The target is a DUF4326 domain-containing protein from Methanobacteriaceae, and the sequence shown may be just one domain of it.

Target: MIEIKKYSKYKGPGEYIGRYNYYYKLKASPLKNPFTGPVNEESKLRLVDKFEKYIKSLPEESEQWKEIRRLQRIYKDKGELTLICWCDPLPCHGEVIKSAILGEIHPKE

Starting nanobody (VHH): QVQLQESGGGLVQAGGSLRLSCAASGRTSSIKWMGWFRQAPGKEREFVTAILVSTGITNYADSVKGRFTISRDNAKNTAYLQMNSLKPEDTAVYYCAGSKSWLYRTPEDYDYWGQGTQVTVSS

Here is the predicted structure of the unmutated complex.
């Protein structure tokens, strides 16, 4: 099972997929969503669409797909994986990463 | 290529209940949201509810919150709409829809549509 948890509500083990955060000393993930926009539901969901297109446009040897493959191995080895971000309650870029780990989307050939 | 087939519509008295089904077939792995829209005579097609296939996150129009419930059977690729406490204002053709995008709130967000099923609520 792959779960997506919000950092502010979850302090257990998992893999951070968000941006640099100085206060919590969180290093930016290679899988952070680089796109930004206005704070509203429609804009946030469009940023997830943009992120999906972005991930599909990257080659296998990109930092992003290397990180996806690392997460895939953890999931294969443990049968579970928790992704940690700041997004709640809306779907976020973690949904795209989940799909990639599950083999439902692919890098650019 | 995805096909959506609604069932369960009909005539019901105000205060009654109906359960709609939407069976998805074809390349259903591309669907992110399964949603329900409705259209009353002379009105625009409006959002009723949607469920995210991957995690089960749900969203409801304010007019149906507390009365309608969307659910999904993952094994059957089927979404259900349980409609309770029906009002004459709920009378409409109900359409099932499937979205390939992460957006879900408007008809333009959806790529696949069923034929619609009539729901008529008499007073």
């Amino acid at each position: 099972m792959i779960e997506i948890k919000k950092y502010s509500k979850y302090k257990g083990p998992g893999e951070y997929i968000g941006r640099y955060n100085y206060y919590y000393k969180l290093k930016a993930s290679p899988l952070k969503n680089p796109f930004t926009g206005p704070v509203n539901e429609e804009s946030k969901l469009r940023l997830v669409d943009k992120f999906e297109k972005y991930i599909k446009s990257l080659p296998e040897e990109s930092e992003q797909w290397k990180e996806i493959r690392r997460l895939q191995r953890i999931y294969k080895d443990k049968g579970e994986l928790t992704l940690i971000c700041w997004c709640d309650p809306l779907p976020c870029h973690g949904e795209v990463i989940k799909s990639a780990i599950l083999g439902e989307i692919h890098p650019k050939e | 290529q995805v096909q959506l087939q609604e069932s369960g519509g009909g005539l019901v008295q105000a205060g009654g209940s109906l359960r709609l089904s939407c069976a998805a077939s074809g390349r259903t792995s591309s669907i992110k949201w399964m949603g329900w829209f409705r259209q009353a005579p002379g009105k625009e097609r409006e959002f009723v509810t949607a469920i995210l296939v991957s995690t089960g996150i749900t969203n409801y129009a304010d007019s149906v919150k507390g009365r309608f419930t969307i659910s999904r059977d993952n094994a059957k690729n089927t979404a259900y709409l349980q409609m309770n406490s029906l009002k004459p204002e709920d009378t409409a053709v109900y359409y099932c829809a499937g979205s390939k995008s992460w957006l879900y709130r408007t008809p333009e967000d959806y790529d696949y549509w069923g034929q619609g099923t009539q729901v008529t609520v008499s007073s």

The site is a largely acidic surface, with helical residues E41, E42, L45, R46, V48, D49, E52, E95, V96 and K98 beside loop residues L90 and P91. Numbering runs sequentially along each chain, and every substitution is in the nanobody. All structures and binding effects described here are computed predictions, not measurements.

## I57L

In CDR2, I57 only grazes the target's P89, P91 and E95. What does the substitution I57L do?

Computed binding goes up, and this mutant becomes the best design so far. L57 rests against target L90, although binder W33 loses contact with target P91. Leucine branches farther from the backbone than isoleucine, which may help it reach this nonpolar neighbor.

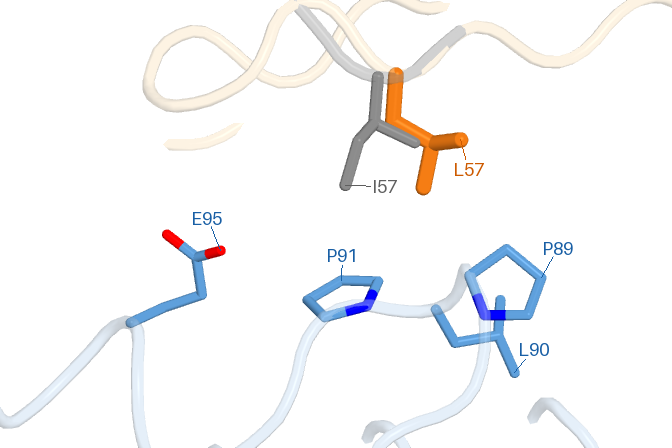
I57L near target P89, L90, P91 and E95, with the old side chain gray, the new one orange and the target's residues blue. The close-ups each come from a single predicted structure, whose polar contacts are dashed; the discussion ignores those that don't recur across predictions.

## R105Y

R105, in CDR3, forms a salt bridge with target E41. How does R105Y fare?

It is predicted to bind worse and is dropped. Y105 lies against target E42 and L45 and hydrogen-bonds to the E42 backbone. These contacts apparently cannot repay the loss of the salt bridge, along with the hydrogen bonds from binder S54 to target E95 and binder S101 to target D49.

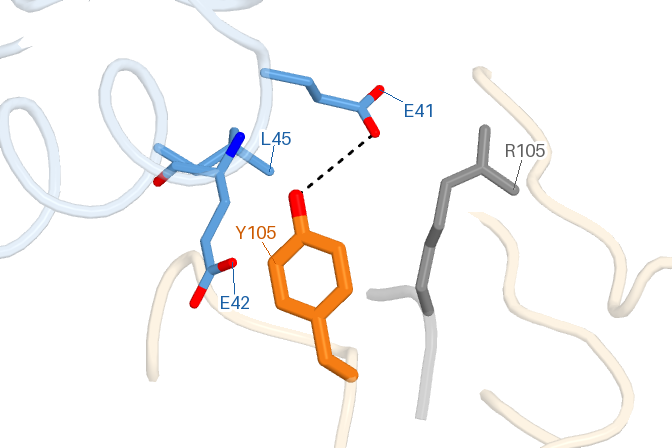
R105Y with target E41, E42 and L45.

## S30G and T55G

S30 in CDR1 has no lasting target contact, and T55 in CDR2 just brushes target E95. What follows from S30G and T55G together?

The predicted effect is positive, and both join I57L in the best design so far. Neither glycine keeps a contact with the target, but binder W33 returns to target P91. Glycine's backbone freedom may let the loops settle better, though neither substitution can be credited alone.

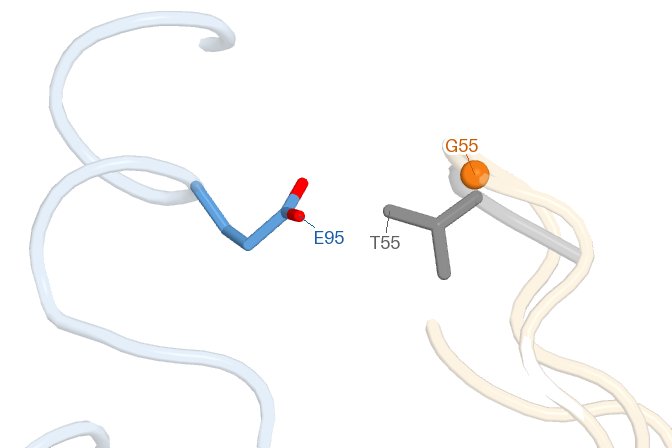
T55G beside target E95.

## L103V

L103, in CDR3, lies against target E42, L45 and R46. What happens when L103V shortens it?

The mutant is predicted to bind better and becomes the best design so far. V103 gives up target E42 but keeps L45 and R46. Binder D109 gains a salt bridge with target R46, while also nearing the like-charged E42. The smaller nonpolar side chain may leave room for that new pairing.

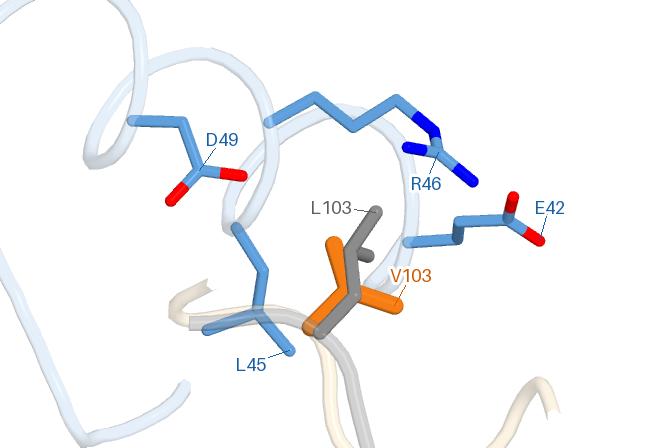
L103V among target E42, L45, R46 and D49.

## S101V

The hydroxyl of CDR3 residue S101 can account for its hydrogen bond to target D49. What is the effect of S101V?

It is expected to hurt, so serine stays. V101 still touches target D49, but the hydrogen bond is gone. A carboxylate is probably better served by a hydroxyl than by methyl groups.

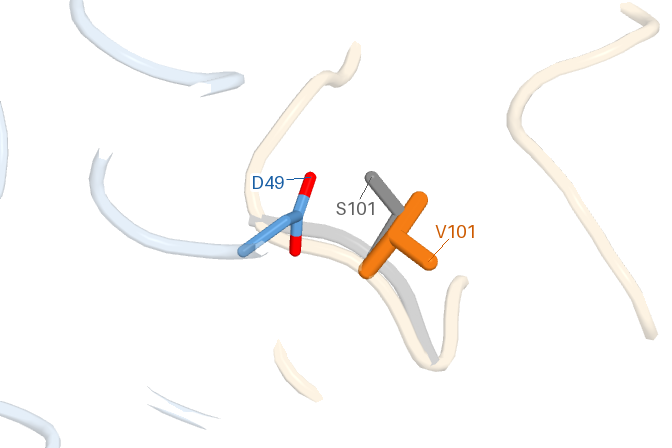
S101V next to target D49.

## R105E

R105E reverses the charge of the binder residue that pairs with target E41. How does the interface respond?

Computed binding goes down sharply, and the substitution is discarded. E105 finds no stable partner, and binder S54 loses its hydrogen bond to target E95. Repulsion from the target's glutamates likely adds to the cost of the missing salt bridge.

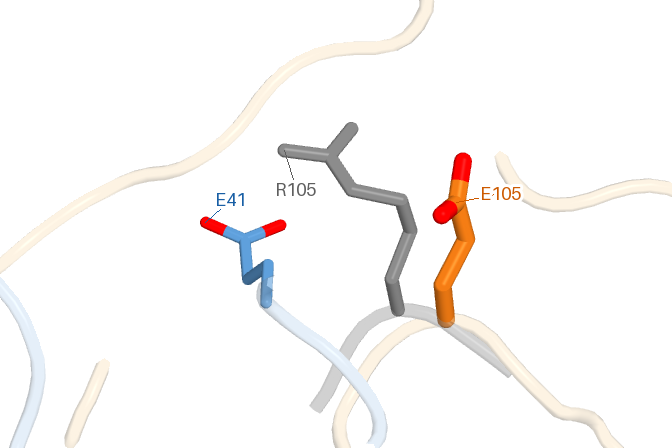
R105E with target E41.

## W33F and S101K

W33 in CDR1 sits against target P91, while S101 in CDR3 hydrogen-bonds to target D49. What comes of combining W33F with S101K?

The pair is predicted to weaken binding greatly, and neither is kept. F33 merely skims target L45, and K101 holds no contact despite the acidic surface. Binder W102, V103 and Y104 lose their packing against target V96, L45 and E41, respectively. Either the smaller ring or the long lysine could be unsettling CDR3.

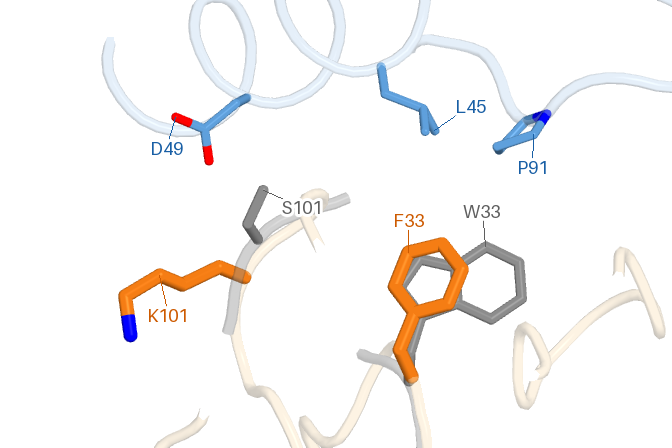
W33F and S101K with target L45, D49 and P91.

## R105G

R105G removes the side chain that bridges to target E41. Where does that leave the design?

The predicted effect is strongly negative, and arginine stays. G105 makes no lasting contact, binder W33 leaves target P91, and binder D109 moves away from target R46 and E42. Since glycine brings no repelling charge, the arginine itself appears valuable, though a floppier loop may also contribute.

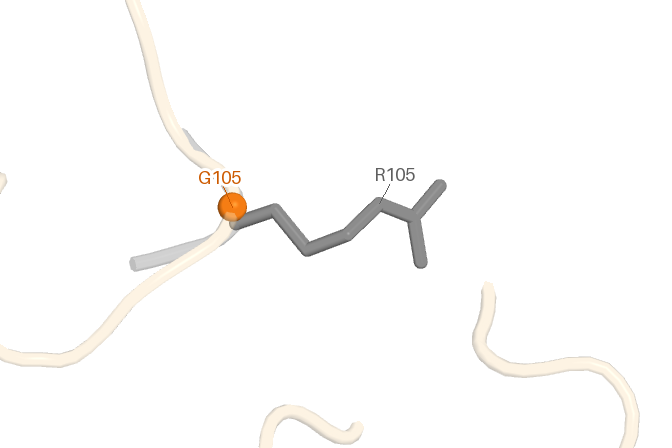
R105G, with the old binder laid onto the new pose and no target residue close enough to be drawn.

## V103N

V103 nestles against target L45 and R46. How does V103N, similar in size but polar, compare?

It is predicted to bind far worse and is set aside. N103 keeps both neighbors and adds a hydrogen bond to target D49, while binder L57 reaches target P91 and binder D109 is no longer near target E42. These contacts do not explain the drop. One possibility is the cost of stripping water from an amide beside target L45.

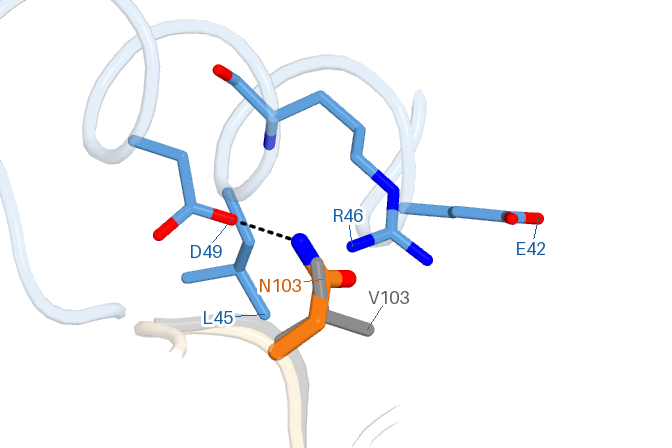
V103N among target E42, L45, R46 and D49.

## L57F and R105L

L57 touches target L90, and R105 pairs with target E41. What do L57F and R105L do together?

Computed binding goes down, so neither is carried forward. F57 spreads across target P89, L90 and P91, L105 leans on target E42, and binder D109 draws away from E42. Given the other mutants at position 105, the lost salt bridge is the likelier cause, but phenylalanine's own effect is unknown.

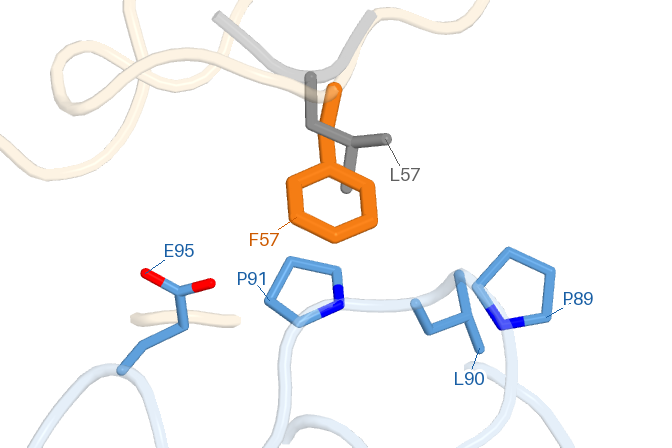
L57F with target P89, L90, P91 and E95.

## L52Y and S54H

In CDR2, L52 now lies against target E95, and S54 hydrogen-bonds to the same glutamate. What is the result of L52Y with S54H?

They are expected to hurt badly, and both are dropped. Y52 touches target P91 and E95 and hydrogen-bonds to the latter, but H54 has no steady partner. Binder L57 gains target P91 as binder W33 loses it, and binder D109 leaves target R46 and E42. The two rings may crowd this corner, with the blame impossible to divide.

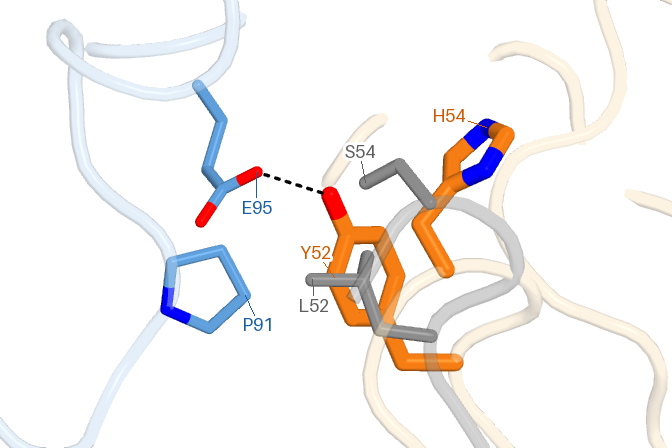
L52Y and S54H near target P91 and E95.

## S54Q and W102M

S54 hydrogen-bonds to target E95. In CDR3, W102 contacts target V48, D49, P91, E95 and V96, and hydrogen-bonds to E52 and, through its backbone, to D49. How do S54Q and W102M fare?

The mutant is predicted to bind much worse and is not kept. Q54 only grazes target E95, K98, S99 and E104. M102 retains target V48, D49, P91 and the backbone bond and adds L45, but loses E52, E95 and V96. Binder L57 replaces W33 at target P91, and binder D109 leaves target E42. Methionine lacks tryptophan's broad ring and NH donor, though the lost serine bond could matter too.

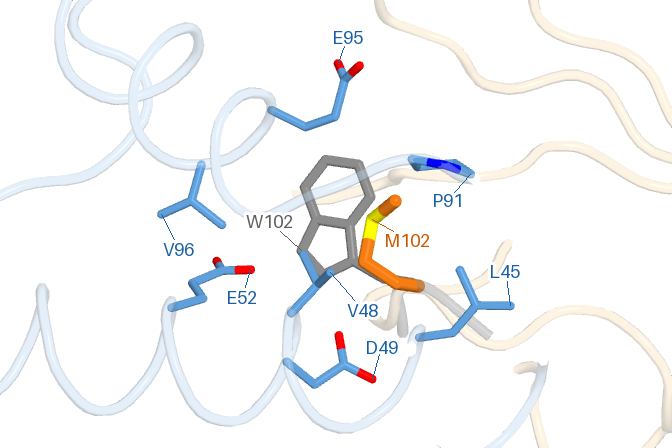
W102M among target L45, V48, D49, E52, P91, E95 and V96.

## L52H

L52H puts a polar ring in place of the leucine lying against target E95. What is the effect?

It is predicted to weaken binding markedly, so leucine stays. H52 hardly reaches target E95. Binder L57 gains target P91, but binder S54 loses its bond to E95 and binder W102 loses target V96. Leucine's shape may help keep these neighbors seated.

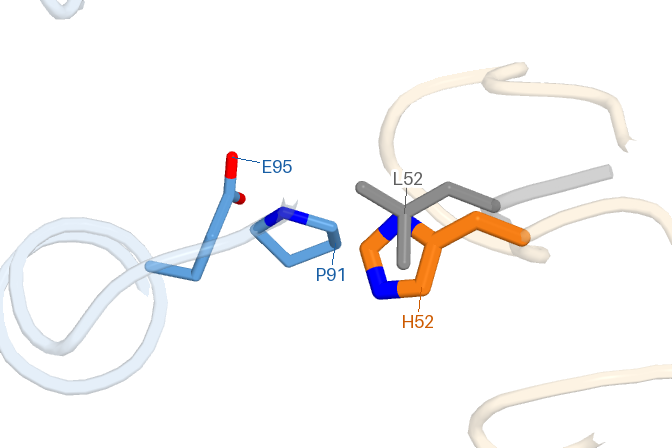
L52H near target P91 and E95.

## Y104W

Y104, in CDR3, hydrogen-bonds to target E41 and rests against E41 and L45. What does Y104W change?

The predicted effect is negative, and tyrosine is retained. W104 makes only glancing contact with those two target residues. The larger ring probably fits less snugly, and it has no hydroxyl to offer the glutamate.

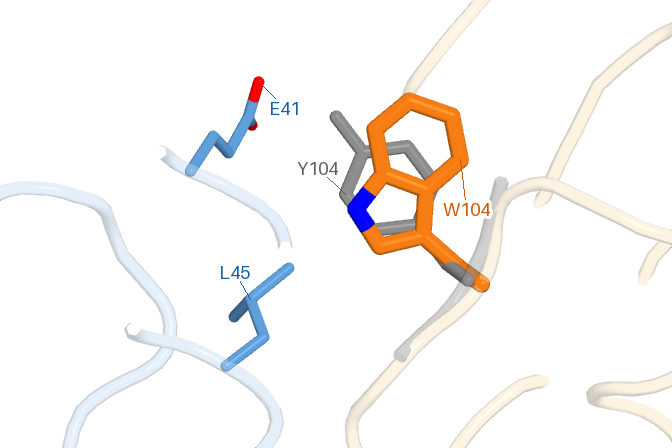
Y104W beside target E41 and L45.

## S54K

S54K replaces the binder's hydrogen-bond partner for target E95 with a positive side chain. How does it do?

Computed binding falls steeply, and the mutant is discarded. K54 forms a salt bridge with target E104 instead of bonding to E95, while binder W33 loses target P91 and binder W102 loses target V96. As histidine and glutamine also fail to keep the E95 bond, serine's short reach seems to matter.

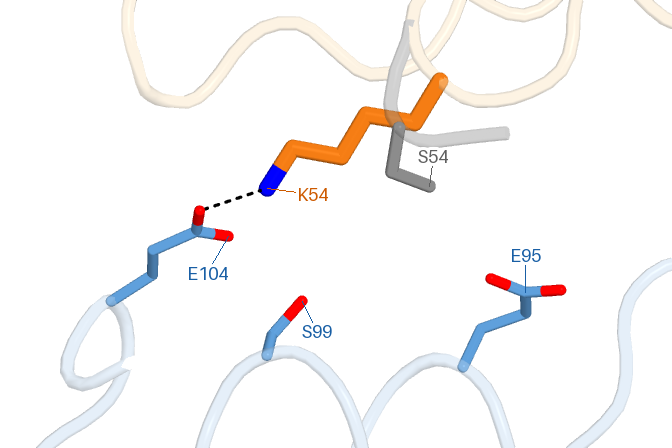
S54K with target E95, S99 and E104.

## W102R and V103F

W102 spans the target from V48, D49 and E52 to P91, E95 and V96, and V103 touches target L45 and R46. What happens with W102R plus V103F?

The mutant is predicted to bind far worse, and neither substitution is kept. The model cannot place this nanobody reliably, so no new contacts can be described. Losing the tryptophan or adding bulk next door could each disturb the fit.

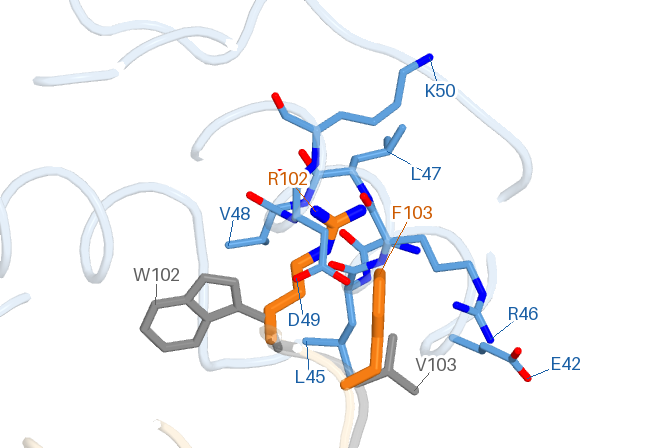
W102R and V103F, laid onto the earlier design's pose, with target E42 and K44 through K50.

## L57I

L57 rests against target L90. What does L57I do, restoring the starting residue in the present background?

Computed binding is essentially unchanged, and the best design so far keeps leucine. I57 contacts target P91 instead. Leucine's earlier advantage may therefore depend on the surrounding sequence, which has since acquired S30G, T55G and L103V.

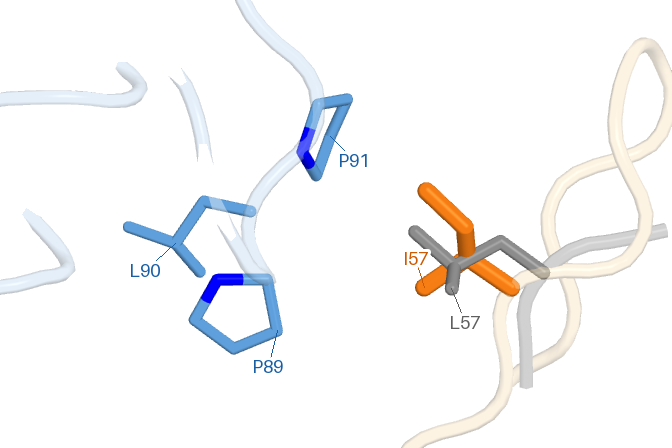
L57I beside target P89, L90 and P91.

## W102R

W102 covers target V48, D49, P91, E95 and V96, with hydrogen bonds to D49 and E52. How does W102R fare alone?

It is expected to hurt severely and is dropped. Again no dependable bound arrangement emerges, so this substitution is enough for that without V103F. Arginine complements the nearby acids in charge, but probably cannot replace a broad ring against the valines and proline.

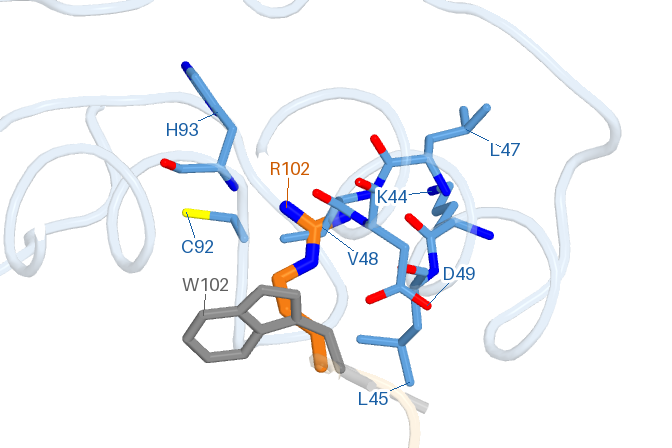
W102R, laid onto the earlier design's pose, with target K44, L45, L47, V48, D49, C92 and H93.

## What the target wants

The best design overall carries S30G, T55G, I57L and L103V. It is predicted to bind far better than the starting nanobody, and its interface is modelled with confidence.

Final design: QVQLQESGGGLVQAGGSLRLSCAASGRTSGIKWMGWFRQAPGKEREFVTAILVSGGLTNYADSVKGRFTISRDNAKNTAYLQMNSLKPEDTAVYYCAGSKSWVYRTPEDYDYWGQGTQVTVSS

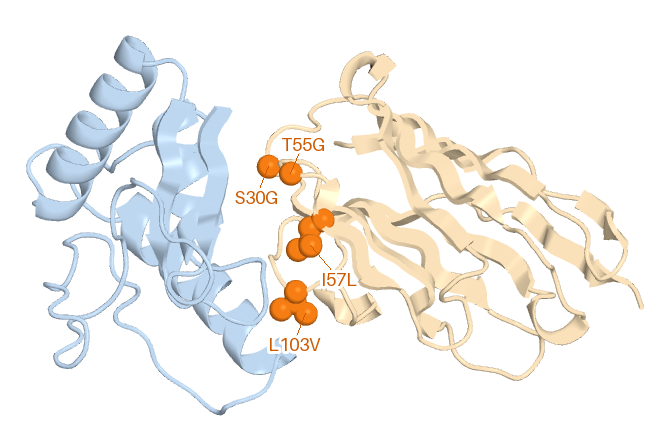
The whole final complex, with the target pale blue, the binder pale orange and the side chains that differ from the start as orange spheres.

The predictions favor an interface centered on CDR3. There the binder needs tryptophan at 102 to cover the target's V48, P91 and V96 and bond to E52, and a compact nonpolar residue at 103 against target L45 and R46. Tyrosine at 104 and arginine at 105 both engage target E41, and serine at 101 bonds to target D49.

In CDR2, the predictions favor leucine at 52 and serine at 54 against target E95, with leucine or isoleucine at 57 by the target's L90 and P91. The glycines at 30 and 55 are favored as a pair. Binder W33 on target P91, and the salt bridges from binder K32 to target E52 and binder D109 to target R46, complete the modelled interface, though none is tested alone.

The predictions argue against removing or reversing the charge at binder position 105, putting an amide at 103, or enlarging the side chains at 52, 54 and 104. They also caution against adding positive charge simply because the site is acidic: on this surface, a new salt bridge or hydrogen bond can come with weaker predicted binding.